A binder for this site on a DNA-binding transcriptional regulator from Synergistota had to solve a mixed chemical problem. The surface, largely helical, set acids and amides beside hydrophobic side chains. Covering the hydrophobic ones risked cutting their polar neighbours off from water without supplying hydrogen bonds in return.

Target sequence: MMDGEKRRYNILENLKQTSIPLSGSLLADAYGVSRQVIVQDIALLRAQKHDILSTNSGYILKIPSRPQRLFYVVHDDESILDELFTIVDLGGHIIDVQIQHPAYGNFAAMLNVRSRKDAEKLMESISSGRSRPLKNLTQNRHCHLVEAETEEDLNIIESELRRKGYLCD

Starting nanobody: QVQLQESGGGLVQAGGSLRLSCAVSGISLSGILMYWYRQAPGKQRELVAIIGNGGGAQYADSAKGRFTISRDNTKNTVYLQMDNLKPEDTAVYYCNAFDGTARYWGQGTQVTVSS

Folding the sequences together gives this model.
Amino acid sequence: MMDGEKRRYNILENLKQTSIPLSGSLLADAYGVSRQVIVQDIALLRAQKHDILSTNSGYILKIPSRPQRLFYVVHDDESILDELFTIVDLGGHIIDVQIQHPAYGNFAAMLNVRSRKDAEKLMESISSGRSRPLKNLTQNRHCHLVEAETEEDLNIIESELRRKGYLCD
Amino acid sequence: QVQLQESGGGLVQAGGSLRLSCAVSGISLSGILMYWYRQAPGKQRELVAIIGNGGGAQYADSAKGRFTISRDNTKNTVYLQMDNLKPEDTAVYYCNAFDGTARYWGQGTQVTVSS
């Protein structure tokens, strides 16, 4: 059984996930409640200061955007941990790793590395043989989508990656 | 434990079709939204389609008219039928669910559309 507080939390989290408006009909169907209950839920979420906009197509949550940037990098296996530390120590969140392979096409994997601890867990998986670094398929060339609090943070991250010789843009 | 496992990707020529599957175990799909996302190299992850438990669906503009999301509750599986595929549809496709406590992602399935 899902009470109204849990339902509203789920609505909010789903609004964060989507780049398109979520219709009240979709939400009502998903949670097995009336359209009117969803209207009441949105009103309560607005009263809690969530900036939810109503559109002709549904509801959208307006959240402050966090800047993102793609970093095209190249380095060997010995430098993986230093690359990851460099980014997270400067406030970066490493969302993924991506490669373009001429024969096998394009590959991506979610990483979600936000801390040194996350980076060390990733390296442990690679060292134990449970995972292979995706970059090895493309001569150590790969791309990270990185998110940070400000564009200035991303500029600092870019400068430090360039100073260390990791960028290949 | 909760698992989402995508399948059905592959290499296809432009204009072709693929049907992706997302098998879900360890949770009930009742009361949650299921999503398909995709991520092309060097680009941000983007929403493709959403489906509710009763089968109501919404689509991103890039998918409207070409993709159909559906579900089979007896198999606890969500599908993405992709028709008239274009090279720009080349991406890793992920299914996603949020059960009210945690958000789950599959490992993804590669779709490559050659010209």
């Amino acid at each position: 059984m899902m009470d109204g507080e849990k339902r509203r939390y789920n609505i909010l989290e789903n609004l964060k996930q989507t780049s398109i408006p979520l219709s009240g009909s979709l939400l009502a169907d998903a949670y097995g409640v009336s359209r009117q209950v969803i209207v009441q839920d949105i009103a309560l979420l607005r009263a809690q200061k969530h900036d939810i906009l109503s559109t002709n197509s549904g509801y959208i949550l307006k959240i402050p955007s966090r800047p993102q940037r793609l970093f095209y990098v190249v380095h060997d296996d010995e430098s993986i941990l230093d690359e990851l530390f460099t980014i997270v120590d400067l406030g970066g969140h490493i969302i993924d790793v991506q490669i373009q392979h001429p024969a096998y096409g394009n590959f991506a994997a979610m990483l979600n590395v936000r801390s040194r601890k996350d980076a060390e867990k990733l390296m442990e998986s690679i060292s134990s043989g449970r995972s292979r670094p995706l970059k090895n398929l493309t001569q150590n060339r790969h791309c990270h989508l990185v998110e940070a609090e400000t564009e200035e943070d991303l500029n600092i991250i870019e400068s430090e990656l360039r100073r260390k010789g990791y960028l290949c843009d | 434990q909760v698992q989402l496992q995508e399948s059905g990707g592959g290499l296809v020529q432009a204009g072709g079709s693929l049907r992706l599957s997302c098998a879900v175990s360890g949770i009930s799909l009742s009361g949650i939204l299921m999503y398909w996302y995709r991520q092309a190299p060097g680009k941000q992850r983007e929403l493709v389609a959403i489906i509710g438990n009763g089968g109501g669906a919404q689509y991103a503009d890039s998918a409207k008219g070409r993709f159909t999301i559906s579900r089979d509750n007896t198999k606890n599986t969500v599908y993405l039928q992709m028709d008239n595929l274009k090279p720009e549809d080349t991406a890793v496709y992920y299914c996603n669910a949020f059960d009210g406590t945690a958000r789950y992602w599959g490992q993804g399935t590669q779709v490559t559309v050659s010209s």

Every structure and outcome here was computed, and no affinity was measured. Residues are numbered sequentially along each chain, not by an antibody scheme. All mutations were in the nanobody, and each candidate was built from and compared with the working design, the best found up to that point.

## Candidate 1

Isoleucine 32 to valine came with glycine 54 to leucine. Ile32 had grazed target Ala30, and the Gly54 backbone had hydrogen-bonded to target Asp29. The result was a predicted loss. Val32 made no steady contact, while Leu54 kept the bond and lay against the aspartate, perhaps a poor place for a hydrophobic group.

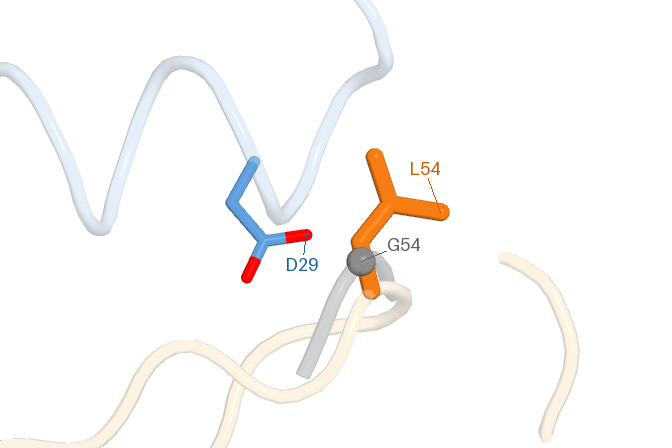
Glycine 54 to leucine beside target Asp29, with the old side chain gray, the new one orange and target residues blue. Here and below, any dashes link polar atoms that lie close in one sampled model; only those that persist from model to model count as bonds in the text.

## Candidate 2

The mutations were leucine 33 to isoleucine and glycine 52 to aspartate. Leu33 had rested on target Asn14, Leu26 and Ala30, while Gly52 skimmed target Leu26, Asp29 and Ala30. A large predicted loss followed, with no reliable binding arrangement. Charge repulsion from Asp29 was a plausible cause, as was isoleucine's different branching.

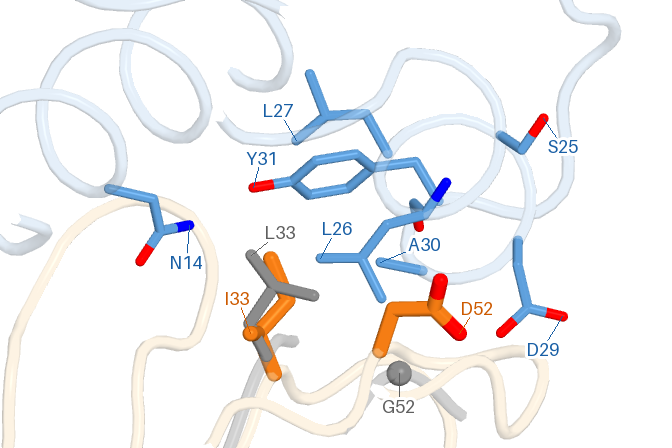
Leucine 33 to isoleucine and glycine 52 to aspartate, overlaid on the earlier pose near target Asn14, Leu26, Asp29 and Ala30.

## Candidate 3

Tyrosine 35 to glycine was paired with glutamine 58 to histidine. Tyr35 had hydrogen-bonded to target Asn14 and touched Gln17; Gln58 had bonded to target Pro21 and Ser23 and touched Leu26. The predicted loss was large, and the nanobody could not be placed with confidence. Removing the tyrosine may have left a cavity and an unpartnered amide.

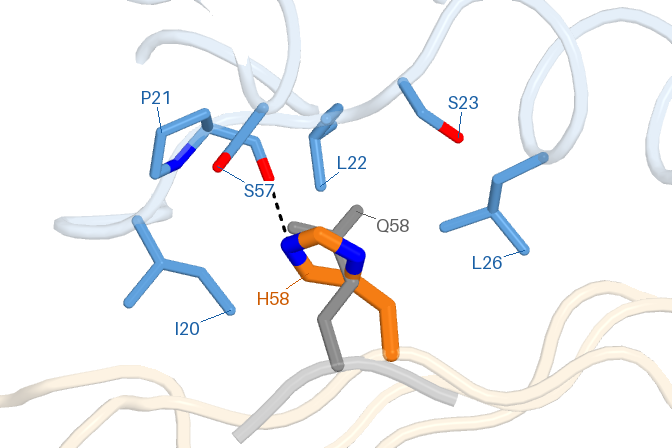
Glutamine 58 to histidine near target Pro21, Ser23 and Leu26.

## Candidate 4

Phenylalanine 98 to leucine and arginine 103 to proline altered CDR3. Phe98 had covered target Tyr9, Asn10 and Glu13, and Arg103 had hydrogen-bonded to target Gln17 and the Glu13 backbone. The prediction was essentially unchanged, so the working design stayed. Leu98 lay against Glu13 and Gln17, and Pro103 had no steady partner. Binder Asn96 picked up a bond to Gln17, possibly compensating.

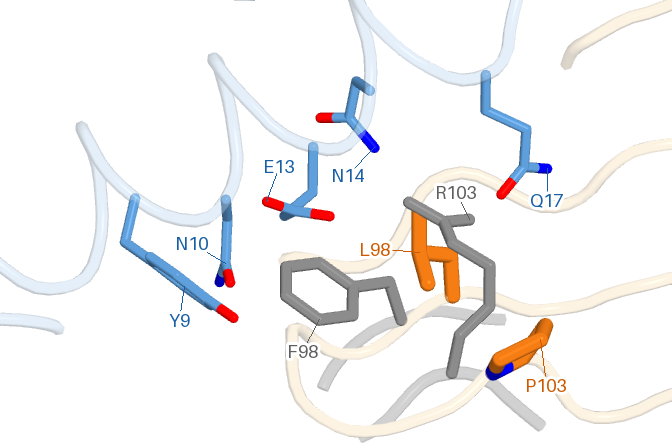
Phenylalanine 98 to leucine and arginine 103 to proline near target Tyr9, Glu13 and Gln17.

## Candidate 5

Glycine 31 to tyrosine accompanied leucine 33 to phenylalanine. Gly31 had brushed target Met2, Ala30 and Tyr31, and Leu33 had sat on target Asn14, Leu26 and Ala30. Together they gave a predicted loss. The new tyrosine found no steady contact. Phe33 additionally reached target Tyr31, but binder Ile50 and Phe98 shifted partners, suggesting that the larger ring disturbed the fit.

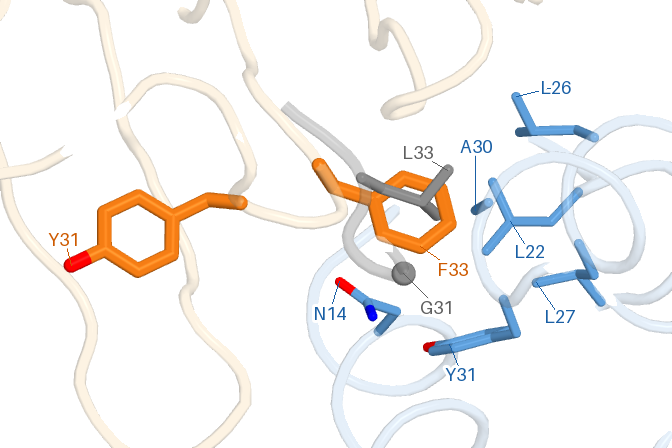
Glycine 31 to tyrosine and leucine 33 to phenylalanine near target Asn14, Leu26, Ala30 and Tyr31.

## Candidate 6

Glycine 56 to serine was combined with arginine 103 to serine. Gly56 had only skirted target Leu26 and Asp29, whereas Arg103 had bonded to target Glu13 and Gln17. This was a predicted gain, and both mutations entered the working design. Ser56 touched Leu26 and hydrogen-bonded to Asp29 through backbone and side chain, a likely benefit since carboxylates accept such bonds well. Ser103 made no steady contact, and binder Asn96 again engaged Gln17.

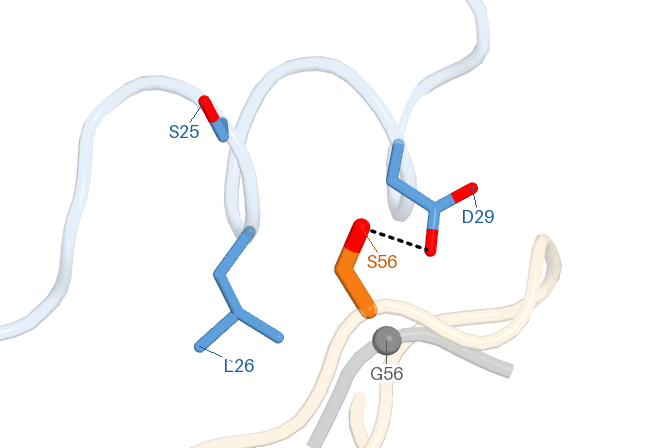
Glycine 56 to serine near target Ser25, Leu26 and Asp29.

## Candidate 7

Glycine 52 to serine and glycine 54 to proline changed CDR2, where Gly52 had skimmed target Leu26, Asp29 and Ala30, and Gly54 had bonded to Asp29. A predicted loss resulted. Ser52 touched Ala30 and Pro54 touched Asp29, but binder residues 54, 55 and 56 all lost their backbone bonds to that aspartate. Proline lacks a backbone NH and may also have reshaped the turn.

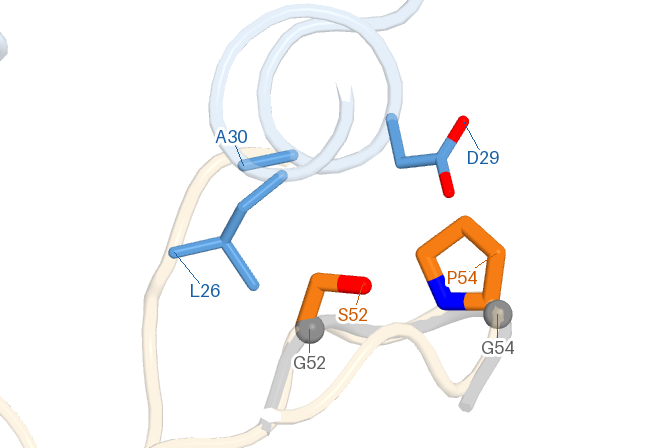
Glycine 52 to serine and glycine 54 to proline near target Asp29 and Ala30, with the old binder overlaid on the new pose.

## Candidate 8

This candidate carried tyrosine 35 to tryptophan, asparagine 53 to lysine and glycine 54 to lysine. Tyr35 had bonded to target Asn14, Asn53 had grazed target Asp29 and Ala30, and Gly54 had bonded to Asp29. It showed a predicted loss. Trp35 covered target Asn14, Gln17 and Thr18 without the hydrogen bond, a possible cost. Lys54 kept the backbone bond, but neither lysine formed a salt bridge.

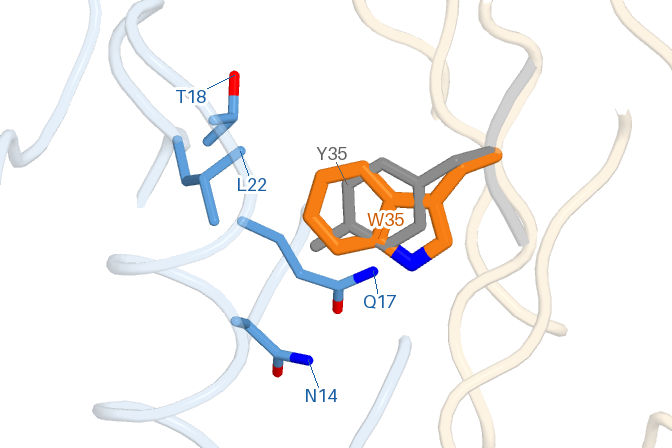
Tyrosine 35 to tryptophan near target Asn14, Gln17 and Thr18, with the old binder overlaid on the new pose.

## Candidate 9

Tyrosine 35 to isoleucine joined isoleucine 50 to leucine and asparagine 53 to leucine. Tyr35 had engaged target Asn14 and Gln17, Ile50 target Ile20 and Leu26, and Asn53, faintly, target Asp29 and Ala30. The outcome was a large predicted loss with no dependable pose. Replacing polar groups with hydrocarbon may have stranded their target neighbours.

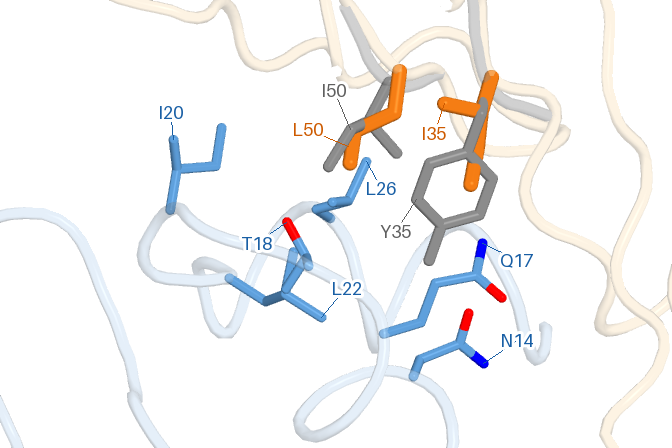
Tyrosine 35 to isoleucine and isoleucine 50 to leucine, overlaid on the earlier pose near target Asn14, Gln17, Ile20 and Leu26.

## Candidate 10

Glycine 31 to tyrosine returned, now with glycine 52 to alanine. Gly31 had shared a backbone hydrogen bond with target Ala30, and Gly52 had skimmed target Leu26, Asp29 and Ala30. The pair brought a predicted gain and was carried forward. The tyrosine lay against target Met1, Met2 and Tyr31, good company for an aromatic ring. Ala52 met Asp29 and Ala30, probably filling a small gap, and binder Tyr35 gained a bond to target Thr18.

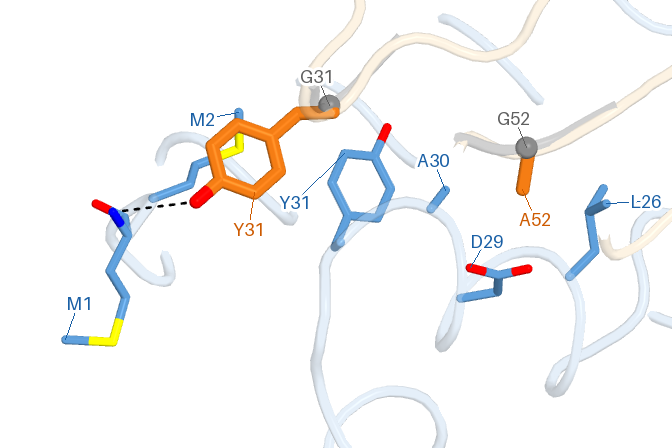
Glycine 31 to tyrosine and glycine 52 to alanine near target Met1, Met2, Ala30 and Tyr31, with the old binder overlaid on the new pose.

## Candidate 11

Glutamine 58 to tyrosine came with threonine 101 to serine. Gln58 had bonded to target Pro21 and Ser23 and touched Leu22 and Leu26; Thr101 had grazed target Tyr9. The calculation returned a predicted loss. Tyr58 exchanged that network for contact with target Ile20, which binder Ile50 left, while Ser101 still only grazed Tyr9. In this setting, little seemed to repay the lost bonds.

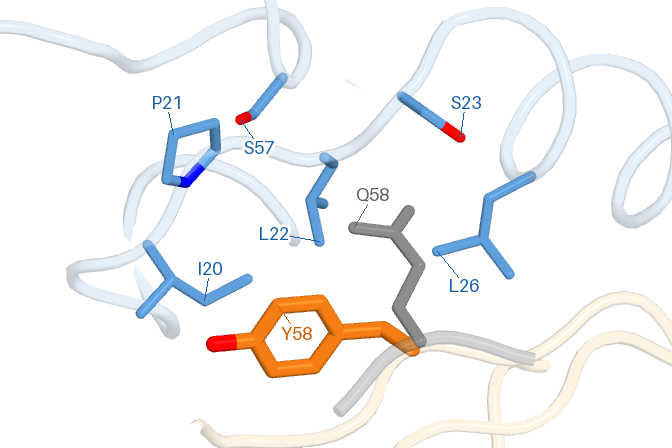
Glutamine 58 to tyrosine near target Ile20, Pro21 and Ser23.

## Candidate 12

The reversion of tyrosine 31 to glycine was paired with threonine 101 to serine. The tyrosine had covered target Met1, Met2 and Tyr31, and Thr101 had brushed target Tyr9. There was a predicted loss. Gly31 recovered its backbone bond to target Ala30, and Ser101 had no steady contact. The ring's packing had probably been useful, though it was not tested alone.

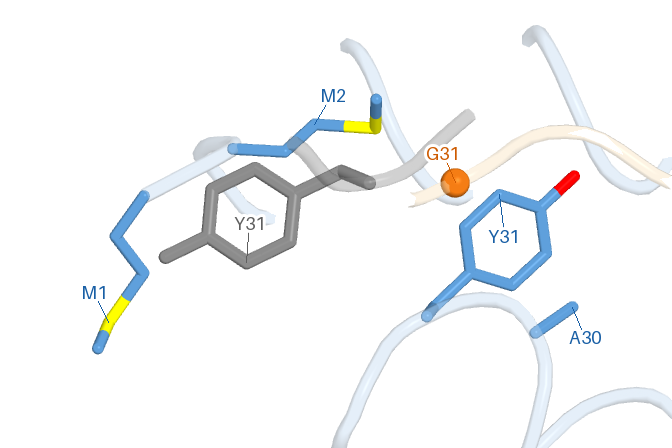
Tyrosine 31 to glycine near target Met1, Met2, Ala30 and Tyr31.

## Candidate 13

Isoleucine 50 to methionine accompanied tyrosine 59 to aspartate. Ile50 had rested on target Ile20, which Tyr59 only brushed. These mutations produced a predicted loss. Met50 spread across target Thr18, Ile20, Leu22 and Leu26, while Asp59 stayed marginal. Binder residues 31, 35 and 98 each lost a contact, so the longer side chain may have displaced the interface.

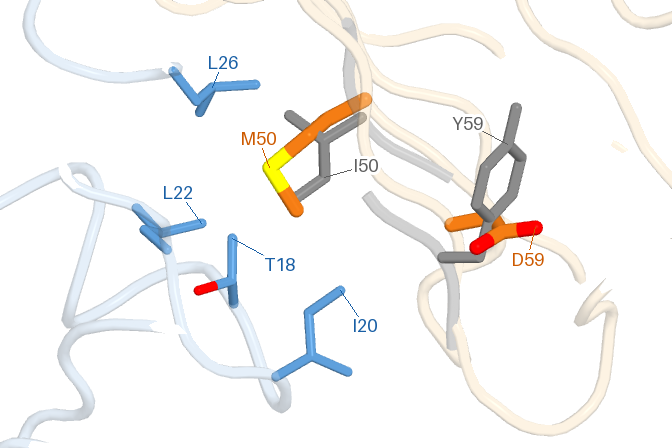
Isoleucine 50 to methionine and tyrosine 59 to aspartate near target Thr18, Ile20, Leu22 and Leu26.

## Candidate 14

Serine 56 to leucine, alanine 57 to threonine and phenylalanine 98 to leucine were made together. Ser56 had bonded to target Asp29, Ala57 had grazed target Leu26, and Phe98 had covered target Glu13, Asn14 and Gln17. The prediction held level, and none was adopted. Leu56 kept the backbone bond and added target Ser25, perhaps offsetting the missing hydroxyl. Thr57 remained peripheral, and Leu98 retained Glu13 and Gln17.

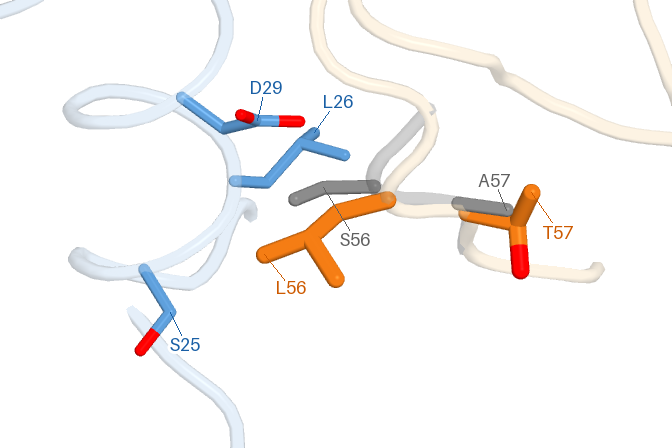
Serine 56 to leucine and alanine 57 to threonine near target Ser25, Leu26 and Asp29.

## Candidate 15

Isoleucine 50 to lysine was combined with serine 103 to histidine. Ile50 had touched target Ile20, and Ser103 had been in faint contact with target Gln17. A large predicted loss left no trustworthy model of the complex. Burying a charge beside the target's hydrophobic residues was a likely contributor.

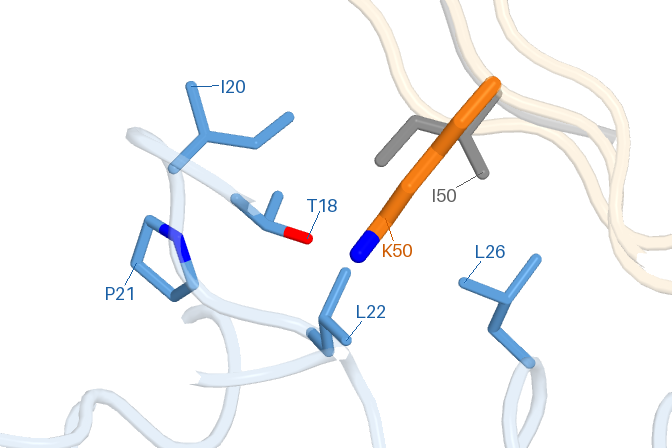
Isoleucine 50 to lysine, overlaid on the earlier pose near target Ile20, Leu22 and Leu26.

## Candidate 16

The mutations were tyrosine 31 to aspartate, isoleucine 50 to threonine and glycine 100 to proline. The tyrosine had covered target Met1, Met2 and Tyr31, Ile50 had touched target Ile20, and Gly100 had skimmed target Tyr9, Asn10 and Glu13. The predicted loss was large. Pro100 settled against those last three residues, but Asp31 and Thr50 hardly reached the target, probably surrendering hydrophobic packing at both places.

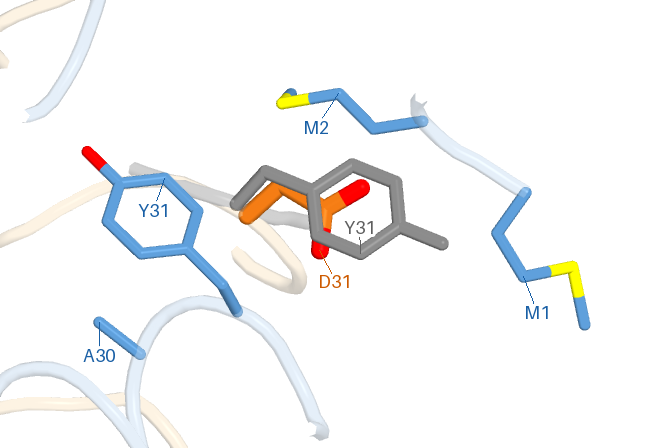
Tyrosine 31 to aspartate near target Met1, Met2, Ala30 and Tyr31.

## Candidate 17

Glutamine 58 to tyrosine, phenylalanine 98 to leucine and threonine 101 to serine came together. Gln58 had bonded to target Pro21 and Ser23, Phe98 had covered target Glu13, Asn14 and Gln17, and Thr101 had grazed target Tyr9. With a predicted gain, this became the working design. Tyr58 lay on target Ile20, Leu98 kept the phenylalanine's partners, and Ser101 bonded to Tyr9 and touched Glu13.

Only Leu98 distinguished it from candidate 11, so leucine helped in this background, although candidates 4 and 14 had included it without a net gain. Its smaller size may have let Ser101 approach the target helix.

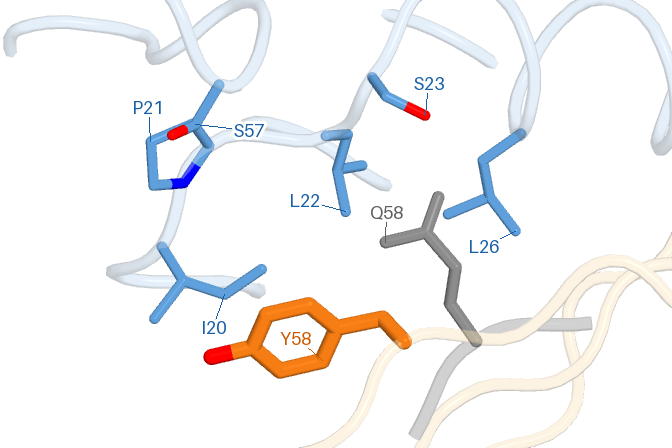
Glutamine 58 to tyrosine near target Ile20, Pro21 and Ser23.

## Candidate 18

Glycine 100 to lysine was paired with serine 103 to isoleucine. Gly100 had skimmed target Tyr9, Asn10 and Glu13, and Ser103 had brushed target Gln17. A large predicted loss ensued. Lys100 grazed target Lys6 and Asn10, Ile103 had no steady partner, and binder Ser101 lost its bond to Tyr9. Repulsion between the lysines or a rearranged CDR3 could have been responsible.

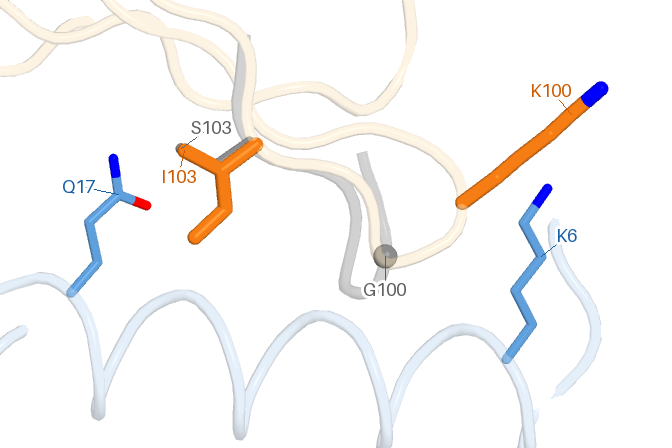
Glycine 100 to lysine and serine 103 to isoleucine near target Lys6 and Gln17, with the old binder overlaid on the new pose.

## The resulting design

Candidate 17 was the best overall, with a confidently modelled interface and a large predicted gain over the start. It had acquired Tyr31, Ala52, Ser56, Tyr58, Leu98, Ser101 and Ser103.

Final nanobody: QVQLQESGGGLVQAGGSLRLSCAVSGISLSYILMYWYRQAPGKQRELVAIIANGGSAYYADSAKGRFTISRDNTKNTVYLQMDNLKPEDTAVYYCNALDGSASYWGQGTQVTVSS

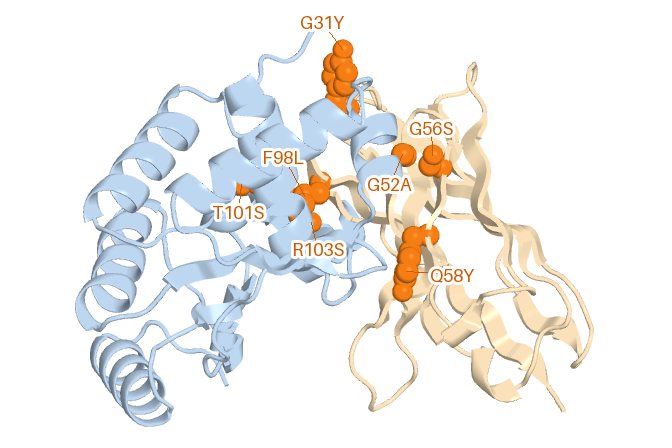
The final complex, with the target pale blue, the binder pale orange and side chains that differ from the start as orange spheres.

Because mutations always came in groups, most preferences remained inferences. At the target's hydrophobic spots, the predictions favored an aromatic residue at binder position 31 against Met1, Met2 and Tyr31, and leucine at 33 against Leu26 and Ala30. Binder Leu47 and Tyr58 covered target Ile20, the tyrosine giving a gain only alongside Leu98 and Ser101.

The target's polar groups were best served by hydrogen bonds: binder Tyr35 to Asn14, Tyr37 and Asn96 to Gln17, and Ser101 to Tyr9, with Leu98 packed against the same helix. Around target Asp29, the predictions favored a compact CDR2, with alanine at 52, glycine at 54 and serine at 56, and the backbone of residues 54 to 56 donating bonds to the acid.

Every candidate that replaced binder Leu33, Tyr35, Ile50 or Gly54 showed a predicted loss, even though Ile50 ended without a steady target contact. The predictions also disfavored candidates with new charges at positions 31, 50, 52 or 100, and did not reward extra contact that came at the expense of the surrounding fit.